Substitutions in a minibinder against a viral glutaredoxin

The target is a glutaredoxin from an unclassified Petsuvirus, possibly one domain of the protein: MKVVIYGKPNCPWCDRAKNLVKDVEGIEHEYIDITQVGIDGPKLSEICGEEVRTVPQILVDGKYNPHGFQGLIPVVAKHKASLPQKEA

Our starting design is an 89-residue minibinder: GKKEEEFDDFDFDGDADGLSEDEVEEIMAMFAEGVVELAENKNPEGARVVIEMLEEFYYFVAEENGGQSEEVKKLRKRIKKLKKLLKKL

Computed backbone of the complex, before any changes:
């Protein structure tokens, strides 16, 4: 499962989203600082496929996942529940 | 100019204020389904993780709503029910 998080500096919810997926087996994550790459509100809305006005914004396997950090929690929980006996 | 740096006006502390009752229920349903699946598959560690994450979500909703609203009490009851299900395992 790949999780892309669009965030910015000084954003506690962005930090929480990043930490939620950072040490989870089977989750690859990418964190994009929108202030560094020049993504503004209209561009972020285009990326998400709907109008958005907040960070973090999250894509799961390329699909928009609404509700920011809080909406990511059940996704990560379901992923952990579906993990096999994960023996590397 | 018009460089539009309006993302600083994001409602970081007001997520509960920005969520409708339907959105809260949707998130709660996903949590509950996950816990039940984990309990049925005898995976109490996974279920504990889900419950901890749900309690964090509940805490933020409770802080925004004063901790005594009917919605907060519903959330607390659902969490207790899920925890009891977990203890059976």
């Amino acid at each position: 499962m790949k999780v892309v998080i669009y965030g910015k500096p000084n954003c506690p919810w962005c930090d929480r989203a990043k930490n939620l997926v950072k040490d989870v087996e089977g989750i690859e994550h990418e964190y994009i600082d929108i202030t560094q790459v020049g993504i503004d509100g209209p561009k972020l809305s285009e990326i998400c496929g709907e109008e958005v006005r907040t960070v973090p914004q999250i894509l799961v396997d390329g699909k928009y996942n609404p509700h920011g950090f809080q909406g990511l929690i059940p996704v990560v929980a379901k992923h952990k529940a579906s993990l096999p006996q994960k023996e590397a | 100019g018009k460089k539009e740096e309006e993302f600083d006006d994001f409602d970081f502390d007001g997520d509960a204020d920005g969520l409708s009752e339907d959105e809260v229920e949707e998130i709660m349903a996903m949590f509950a389904e996950g816990v039940v699946e984990l309990a049925e598959n005898k995976n109490p560690e996974g279920a504990r993780v889900v419950i901890e994450m749900l309690e964090e979500f509940y805490y933020f909703v409770a802080e925004e709503n004063g901790g005594q609203s009917e919605e907060v009490k519903k959330l607390r009851k659902r969490i207790k029910k899920l925890k009891k299900l977990l203890k059976k395992l």

Let's begin with the site. The binder's second and third helices lie against a largely helical surface of the target, where nonpolar Leu20, Ile73, Pro74, Val76 and Ala77 are bordered by His67, Gln70, Lys80 and Ala81. The third helix also reaches target Trp13 and Arg16, while the first helix and the loop after it meet target Ile34, Asp40 and the stretch from Arg53 to Val55.

Every structure and effect here is computed, not measured, with outcomes drawn from how a predicted interface is rated. Each variant is made from the best design so far, which we call the baseline, and is compared with it.

We start with E26N, which scores below the starting design. Glu26, on the binder's second helix, only grazes target His67, yet with asparagine there the binder can no longer be placed on the target with confidence. The substitution shortens the side chain and removes a negative charge. Either might matter, but so faint a contact does not explain the loss, and we keep the glutamate.

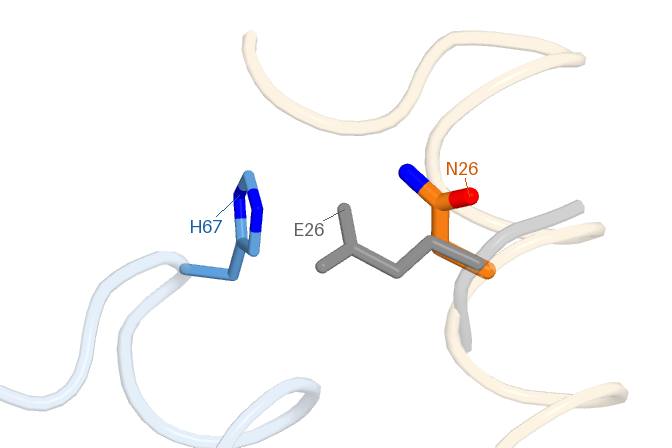
E26N near target His67, with the old side chain in gray, the new one in orange and target residues in blue. Throughout, dashed lines are the polar contacts of just the one model drawn; some don't hold up in repeat predictions, and the text doesn't count them.

With M30F, predicted binding is reduced. Met30, a turn further along the same helix, rests on target Pro74, and the phenylalanine variant yields no reliable model of the complex. Perhaps a rigid ring cannot settle where a flexible methionine does, although we have no new contacts to check that against.

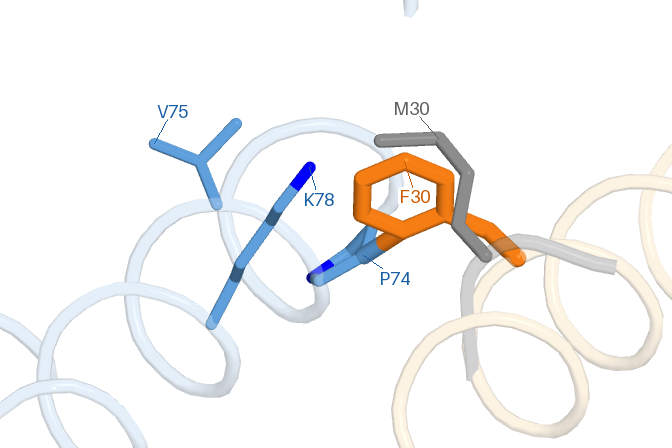
M30F with target Pro74, Val75 and Lys78.

At the same position, M30R gives a predicted gain. Arginine still lies against target Pro74 and adds a hydrogen bond to target Asn65, while elsewhere binder Val50 loses touch with target Ala77. A reasonable reading is that arginine's flexible carbon chain does the methionine's job, and its polar tip reaches a partner at the edge of the patch. Arg30 joins the baseline.

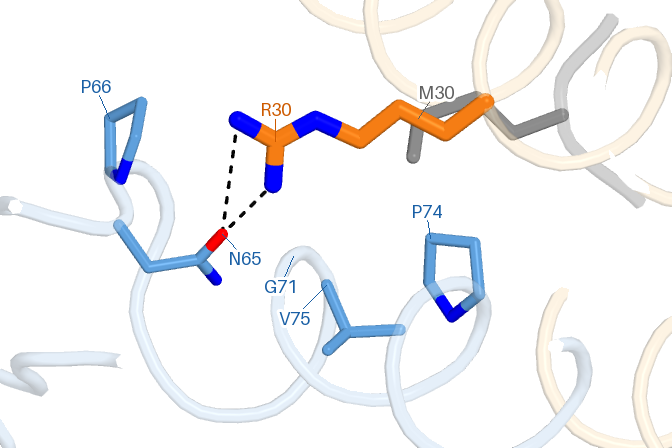
M30R among target Asn65, Pro66, Gly71, Pro74 and Val75.

On the third helix, M53Y is predicted to improve binding. Met53 sits against target Leu20, Ile73, Val76 and Ala77. Tyrosine keeps all of these and extends to target Lys80, both packing against it and forming a hydrogen bond. Binder Val49 now meets target Ala81 and binder Val50 regains target Ala77, though binder Glu45 leaves target Gln85. A ring with a hydroxyl seems well suited to a nonpolar patch with a lysine at its rim, and we carry it forward.

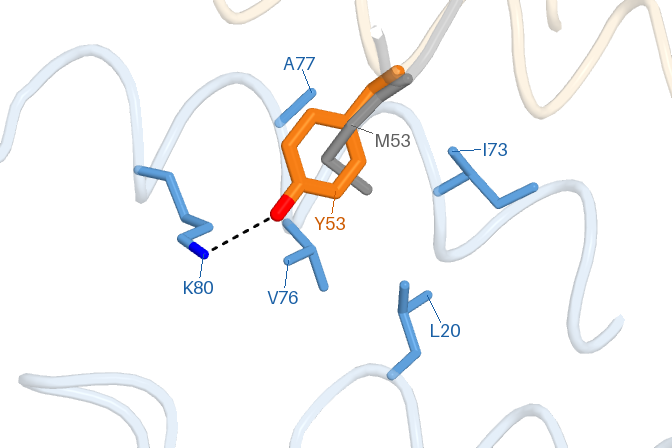
M53Y with target Leu20, Ile73, Val76, Ala77 and Lys80.

D15Q leaves predicted binding essentially unchanged. Asp15, in the loop after the binder's first helix, brushes target Thr54 and Val55. The longer, neutral glutamine makes fuller contact with Thr54, and binder Glu45 returns to target Gln85. These additions bring no clear benefit, so Asp15 stays.

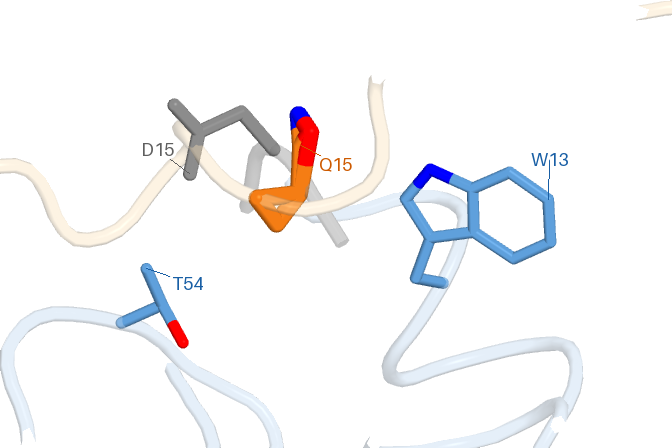
D15Q beside target Trp13 and Thr54.

The combination K3N+D11F+L38Q+F60I scores above the baseline. On the first helix, position 3 has no lasting target contact with either residue, and Phe11 only skims target Lys8 and Arg53, where aspartate skimmed Arg53. On the second helix, Gln38 rests on target Ala81 as leucine did. On the third, Ile60 keeps the phenylalanine's contacts with target Trp13 and Phe69 but trades Arg16 for Gln70. A salt bridge also appears between binder Glu33 and target Lys78. Position 60 is the most involved of the substituted sites, but no variant separates these changes, so the credit belongs to the set. All four enter the baseline.

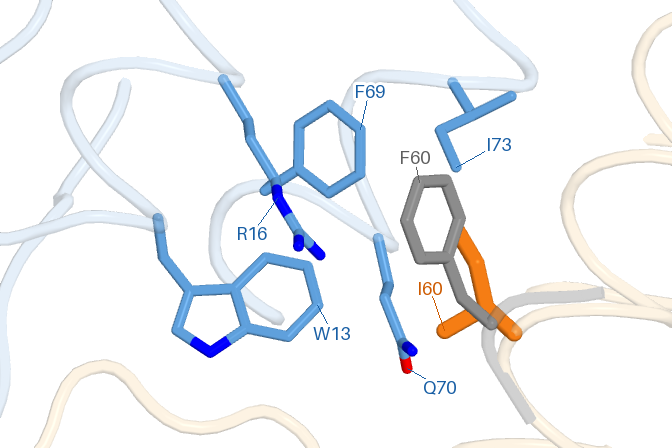
F60I with target Trp13, Arg16, Phe69, Gln70 and Ile73.

Q38F scores about level with this baseline. Glutamine contacts target Ala81, and the larger phenylalanine covers Ser82 as well. Binder Phe7 picks up target Ile34 and Thr35, and binder Glu37 pairs with target Lys78, while binder Tyr53 loses target Val76. An aromatic ring seems to offer no net advantage here, and Gln38 remains.

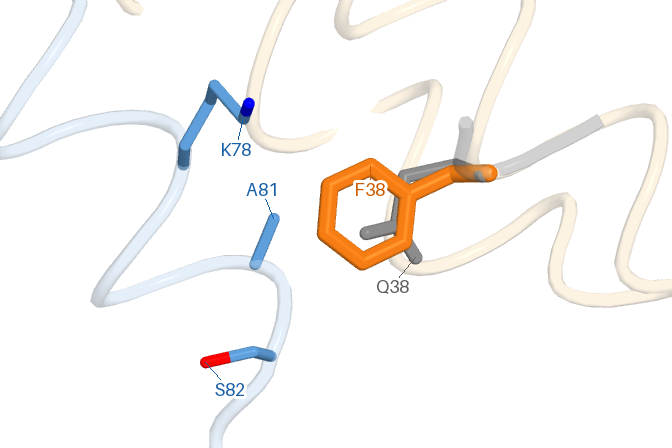
Q38F near target Lys78, Ala81 and Ser82.

For F7G, there is neither a clear predicted gain nor a loss. Phe7, on the first helix, touched target Ile34 and Asp40 in the starting design, but it has no persistent contact in the current baseline, and neither does glycine. That probably explains why a whole ring can go at so little cost. The baseline stays as it is.

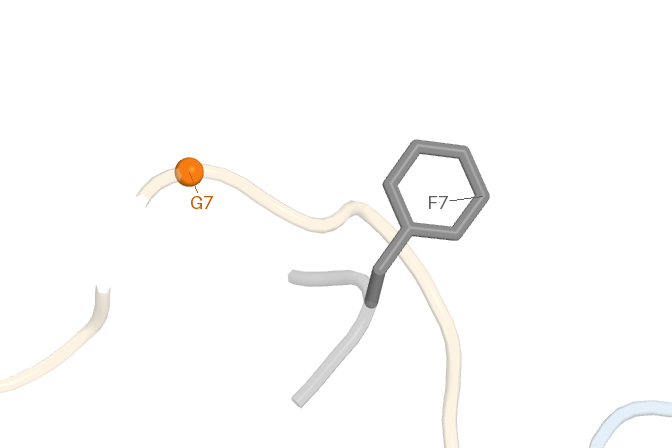
F7G, with the old binder laid onto the new pose and no target residue close enough to draw.

Y53E brings a large predicted loss. Glutamate forms a salt bridge with target Lys80 and still touches Ala77, but it gives up the tyrosine's packing against target Leu20, Ile73 and Val76. Around it, binder Glu26 gains target His67, binder Phe31 gains target Ala77, and target Lys78 switches from binder Glu33 to Glu37. The likely lesson is that a charge pair at the rim cannot pay for uncovering the nonpolar patch and putting a carboxylate next to it. We keep Tyr53.

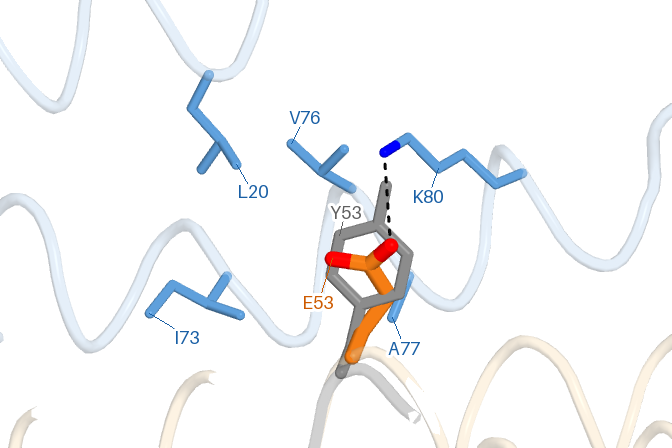
Y53E with target Leu20, Ile73, Val76, Ala77 and Lys80.

F31Y is predicted to impair binding. Both rings reach from the second helix to target Ile73 and Pro74, so the differences lie elsewhere. Binder Ile27 comes away from target Gly71 and Pro74, and target Lys78 again swaps binder Glu33 for Glu37. A new backbone hydrogen bond between binder Phe11 and target Arg53, and contact between binder Asp15 and target Trp13, do not make up the difference. The added hydroxyl may sit poorly in these nonpolar surroundings and nudge the helix. Phe31 is retained.

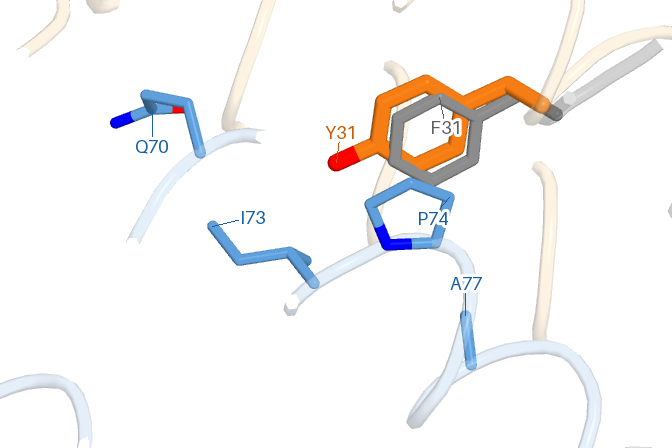
F31Y beside target Gln70, Ile73, Pro74 and Ala77.

Taken together, F12Y+E23N+R30I+G46A score below the baseline. In the loop, Tyr12 lies against target Thr54, where phenylalanine only brushed target Lys8. On the second helix, Asn23 keeps contact with target His67 and adds a hydrogen bond. Binder Ala46 meets target Ala81 more fully than glycine did, and binder Glu64 reaches target Trp13. Against those additions, Ile30 keeps target Pro74 but loses arginine's hydrogen bonds to target Asn65 and the backbone of Gly71. That is a plausible cause, though we cannot separate it from the other substitutions. None is kept.

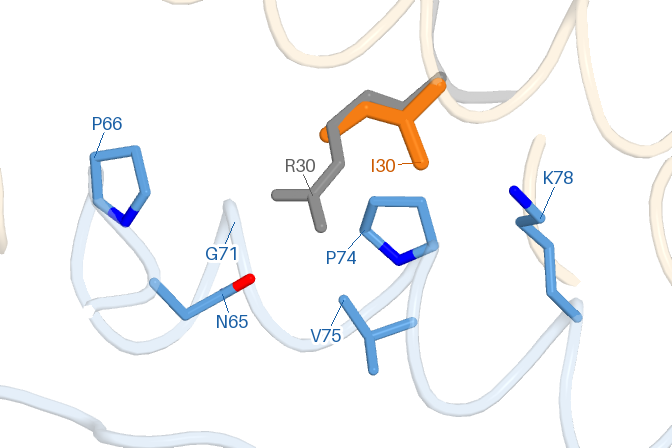
R30I among target Asn65, Pro66, Gly71, Pro74, Val75 and Lys78.

With V49I, predicted binding is improved. Valine and isoleucine, on the third helix, both lie against target Lys80 and Ala81. What is new is a hydrogen bond from binder Asn43, in the preceding loop, to the backbone of target Ala81. One extra carbon may fill the space a little better and let that loop settle against the target. Ile49 becomes part of the baseline.

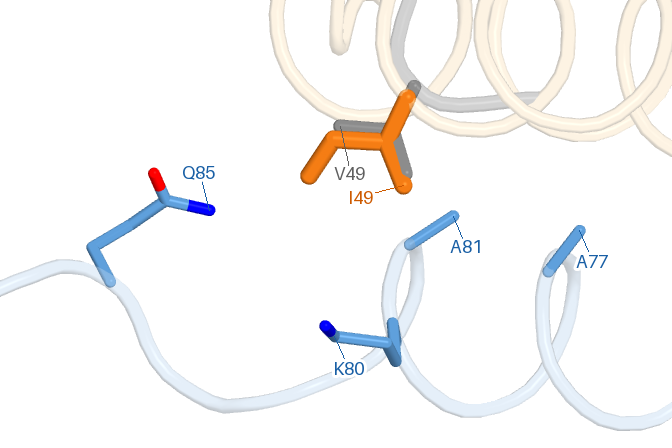
V49I with target Ala77, Lys80, Ala81 and Gln85.

R30E reverses a charge, and predicted binding is about the same. Glutamate preserves arginine's packing against target Pro74 and its backbone hydrogen bond to target Lys78. It loses the bond to target Asn65 but makes a salt bridge with Lys78. This suggests that position 30 needs no particular sign of charge, provided a flexible side chain covers the proline and finds a polar partner. We continue with arginine.

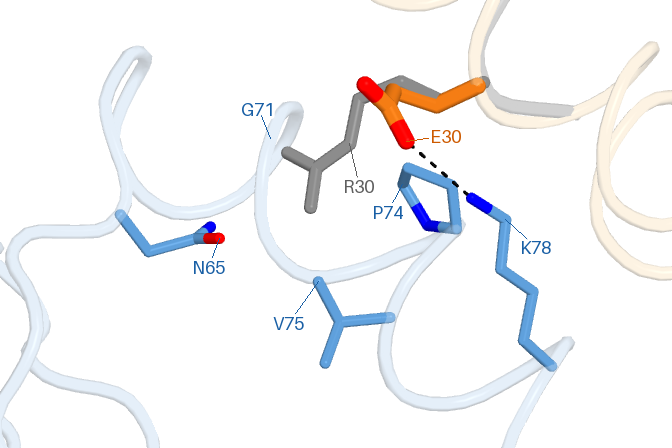
R30E near target Asn65, Gly71, Pro74, Val75 and Lys78.

The variant D13N+D15P+I27Y+F57W scores far below the baseline. Beforehand, binder loop residue Asp13 lightly touches target Pro12, Trp13 and Val55, and binder Asp15 rests on that same tryptophan. Ile27, on the second helix, fits against target His67, Gln70, Gly71 and Pro74, and Phe57, on the third, against target Gln70 and Ile73. Afterwards there is no trustworthy placement of the binder. Larger rings could crowd the interface, and proline could distort the loop, but we cannot assign the loss to any one substitution. The set is dropped.

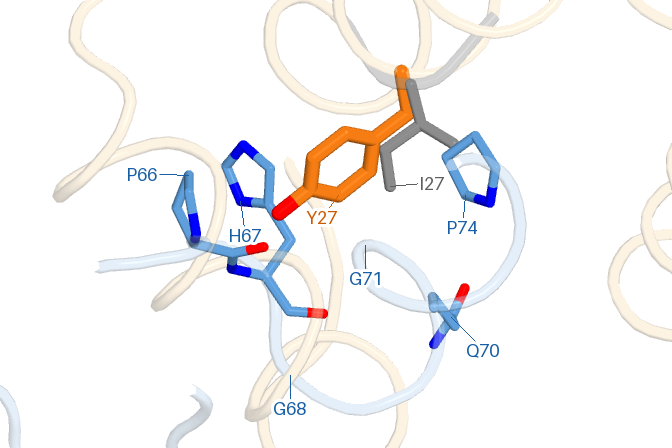
I27Y, with the variant laid onto the earlier design's pose, near target Pro66, His67, Gly68, Gln70, Gly71 and Pro74.

Y53E comes up again, now alongside Ile49, and predicted binding is sharply reduced. As before, glutamate keeps target Ala77 and pairs with Lys80, but abandons target Leu20, Ile73 and Val76. Target Lys78 also loses its backbone hydrogen bond with binder Arg30 and its salt bridge with binder Glu33. Seeing this on a different baseline strengthens the inference that position 53 needs nonpolar bulk, and tyrosine stays.

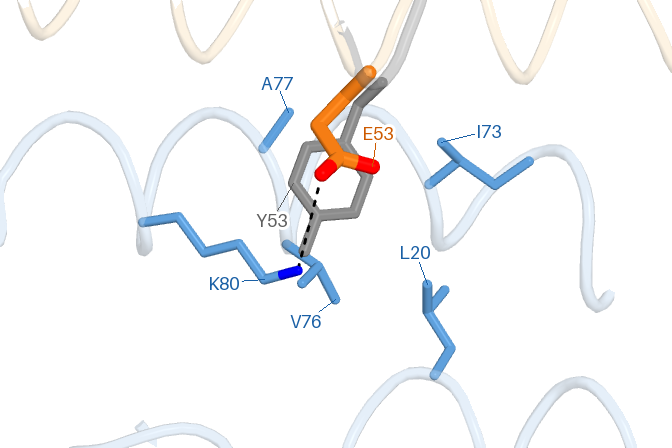
Y53E in the Ile49 background, with target Leu20, Ile73, Val76, Ala77 and Lys80.

Back on the first helix, F10Y makes little difference to predicted binding. Phenylalanine contacts target Gly41 and Arg53, whereas tyrosine keeps only Arg53, and binder Phe57 slips off target Ile73. The same added hydroxyl that was costly at position 31 is tolerated here, perhaps because the surroundings are more polar. The baseline keeps Phe10.

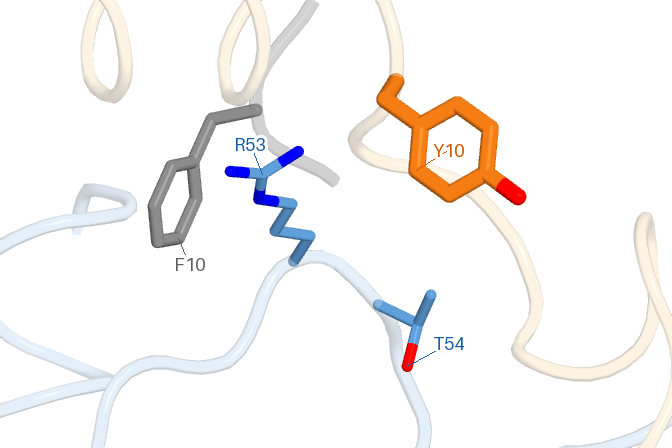
F10Y near target Arg53 and Thr54, with the old binder laid onto the new pose.

E64L produces a predicted gain. Glu64, on the third helix, hardly reaches target Trp13, while leucine packs against it. Elsewhere, binder Gln38 gains a hydrogen bond to target Ser82, binder Phe11 leaves target Lys8, and binder Tyr53 leaves target Val76. The broad tryptophan ring is probably a better partner for a branched hydrocarbon than for a carboxylate, which prefers to stay in water. We take Leu64 into the baseline.

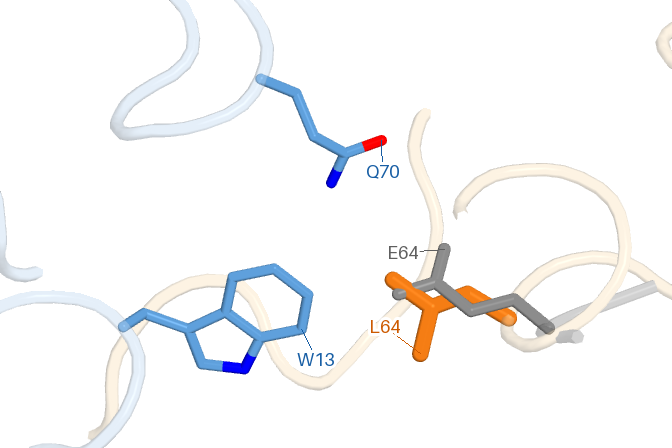
E64L beside target Trp13 and Gln70.

F7P scores on a par with the baseline. Neither residue holds a stable contact with the target. Proline often disrupts a helix, so its tolerance here, like that of glycine, suggests that the modelled interface depends little on this part of the first helix. Phe7 stays.

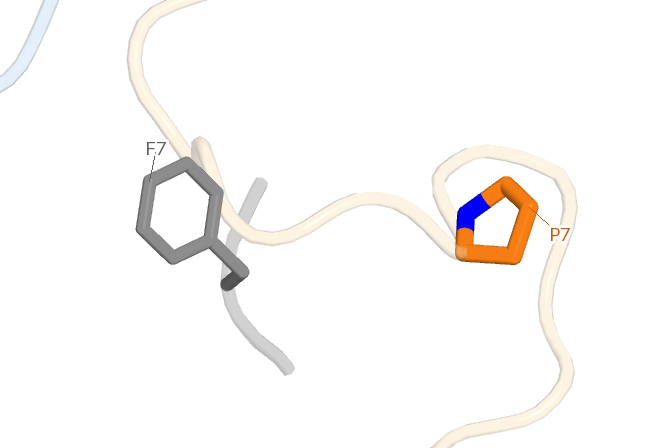
F7P, with the old binder laid onto the new pose and no target residue within drawing range.

The best design overall therefore carries K3N+D11F+M30R+L38Q+V49I+M53Y+F60I+E64L. It scores far above the starting design, and its interface is predicted with confidence.

Here is its sequence: GKNEEEFDDFFFDGDADGLSEDEVEEIMARFAEGVVEQAENKNPEGARIVIEYLEEFYYIVAELNGGQSEEVKKLRKRIKKLKKLLKKL

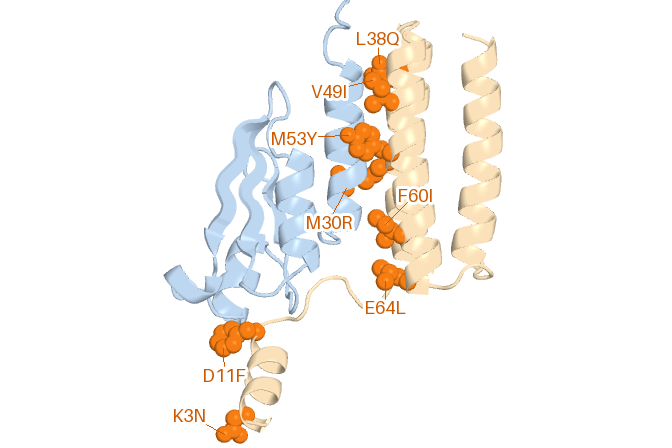
The whole final complex, with the target in pale blue, the binder in pale orange and the side chains that differ from the start as orange spheres.

So what does this target want from a binder? The predictions favor nonpolar cover over target Ile73, Pro74 and Ala77, supplied by binder Ile27, Phe31, Tyr53 and Phe57. The evidence is clearest at position 53, where the preferred side chain is a large ring whose polar tip reaches target Lys80. Nearby, isoleucine is favored over valine at position 49. Against target Trp13, the predictions favor leucine at binder position 64, accompanied by Ile60, whose own contribution is untested.

Around that core, they favor polar groups that add to the packing. Binder position 30 does best with a flexible, charged side chain that lies across target Pro74 and bonds to Asn65 or Lys78. The final model also has hydrogen bonds from binder Gly14 and Asp15 to the target's backbone, from binder Glu26 to target His67, and from binder Gln38 and Asn43 to target Ser82 and Ala81, respectively.

The predictions argue against glutamate at binder position 53, phenylalanine at 30, tyrosine at 31 and asparagine at 26, and they suggest caution over enlarging 27 and 57 while also altering the loop. The substitutions tried at positions 7 and 10 make little difference. Above all, they favor keeping the nonpolar patch covered, even when giving it up would buy a salt bridge.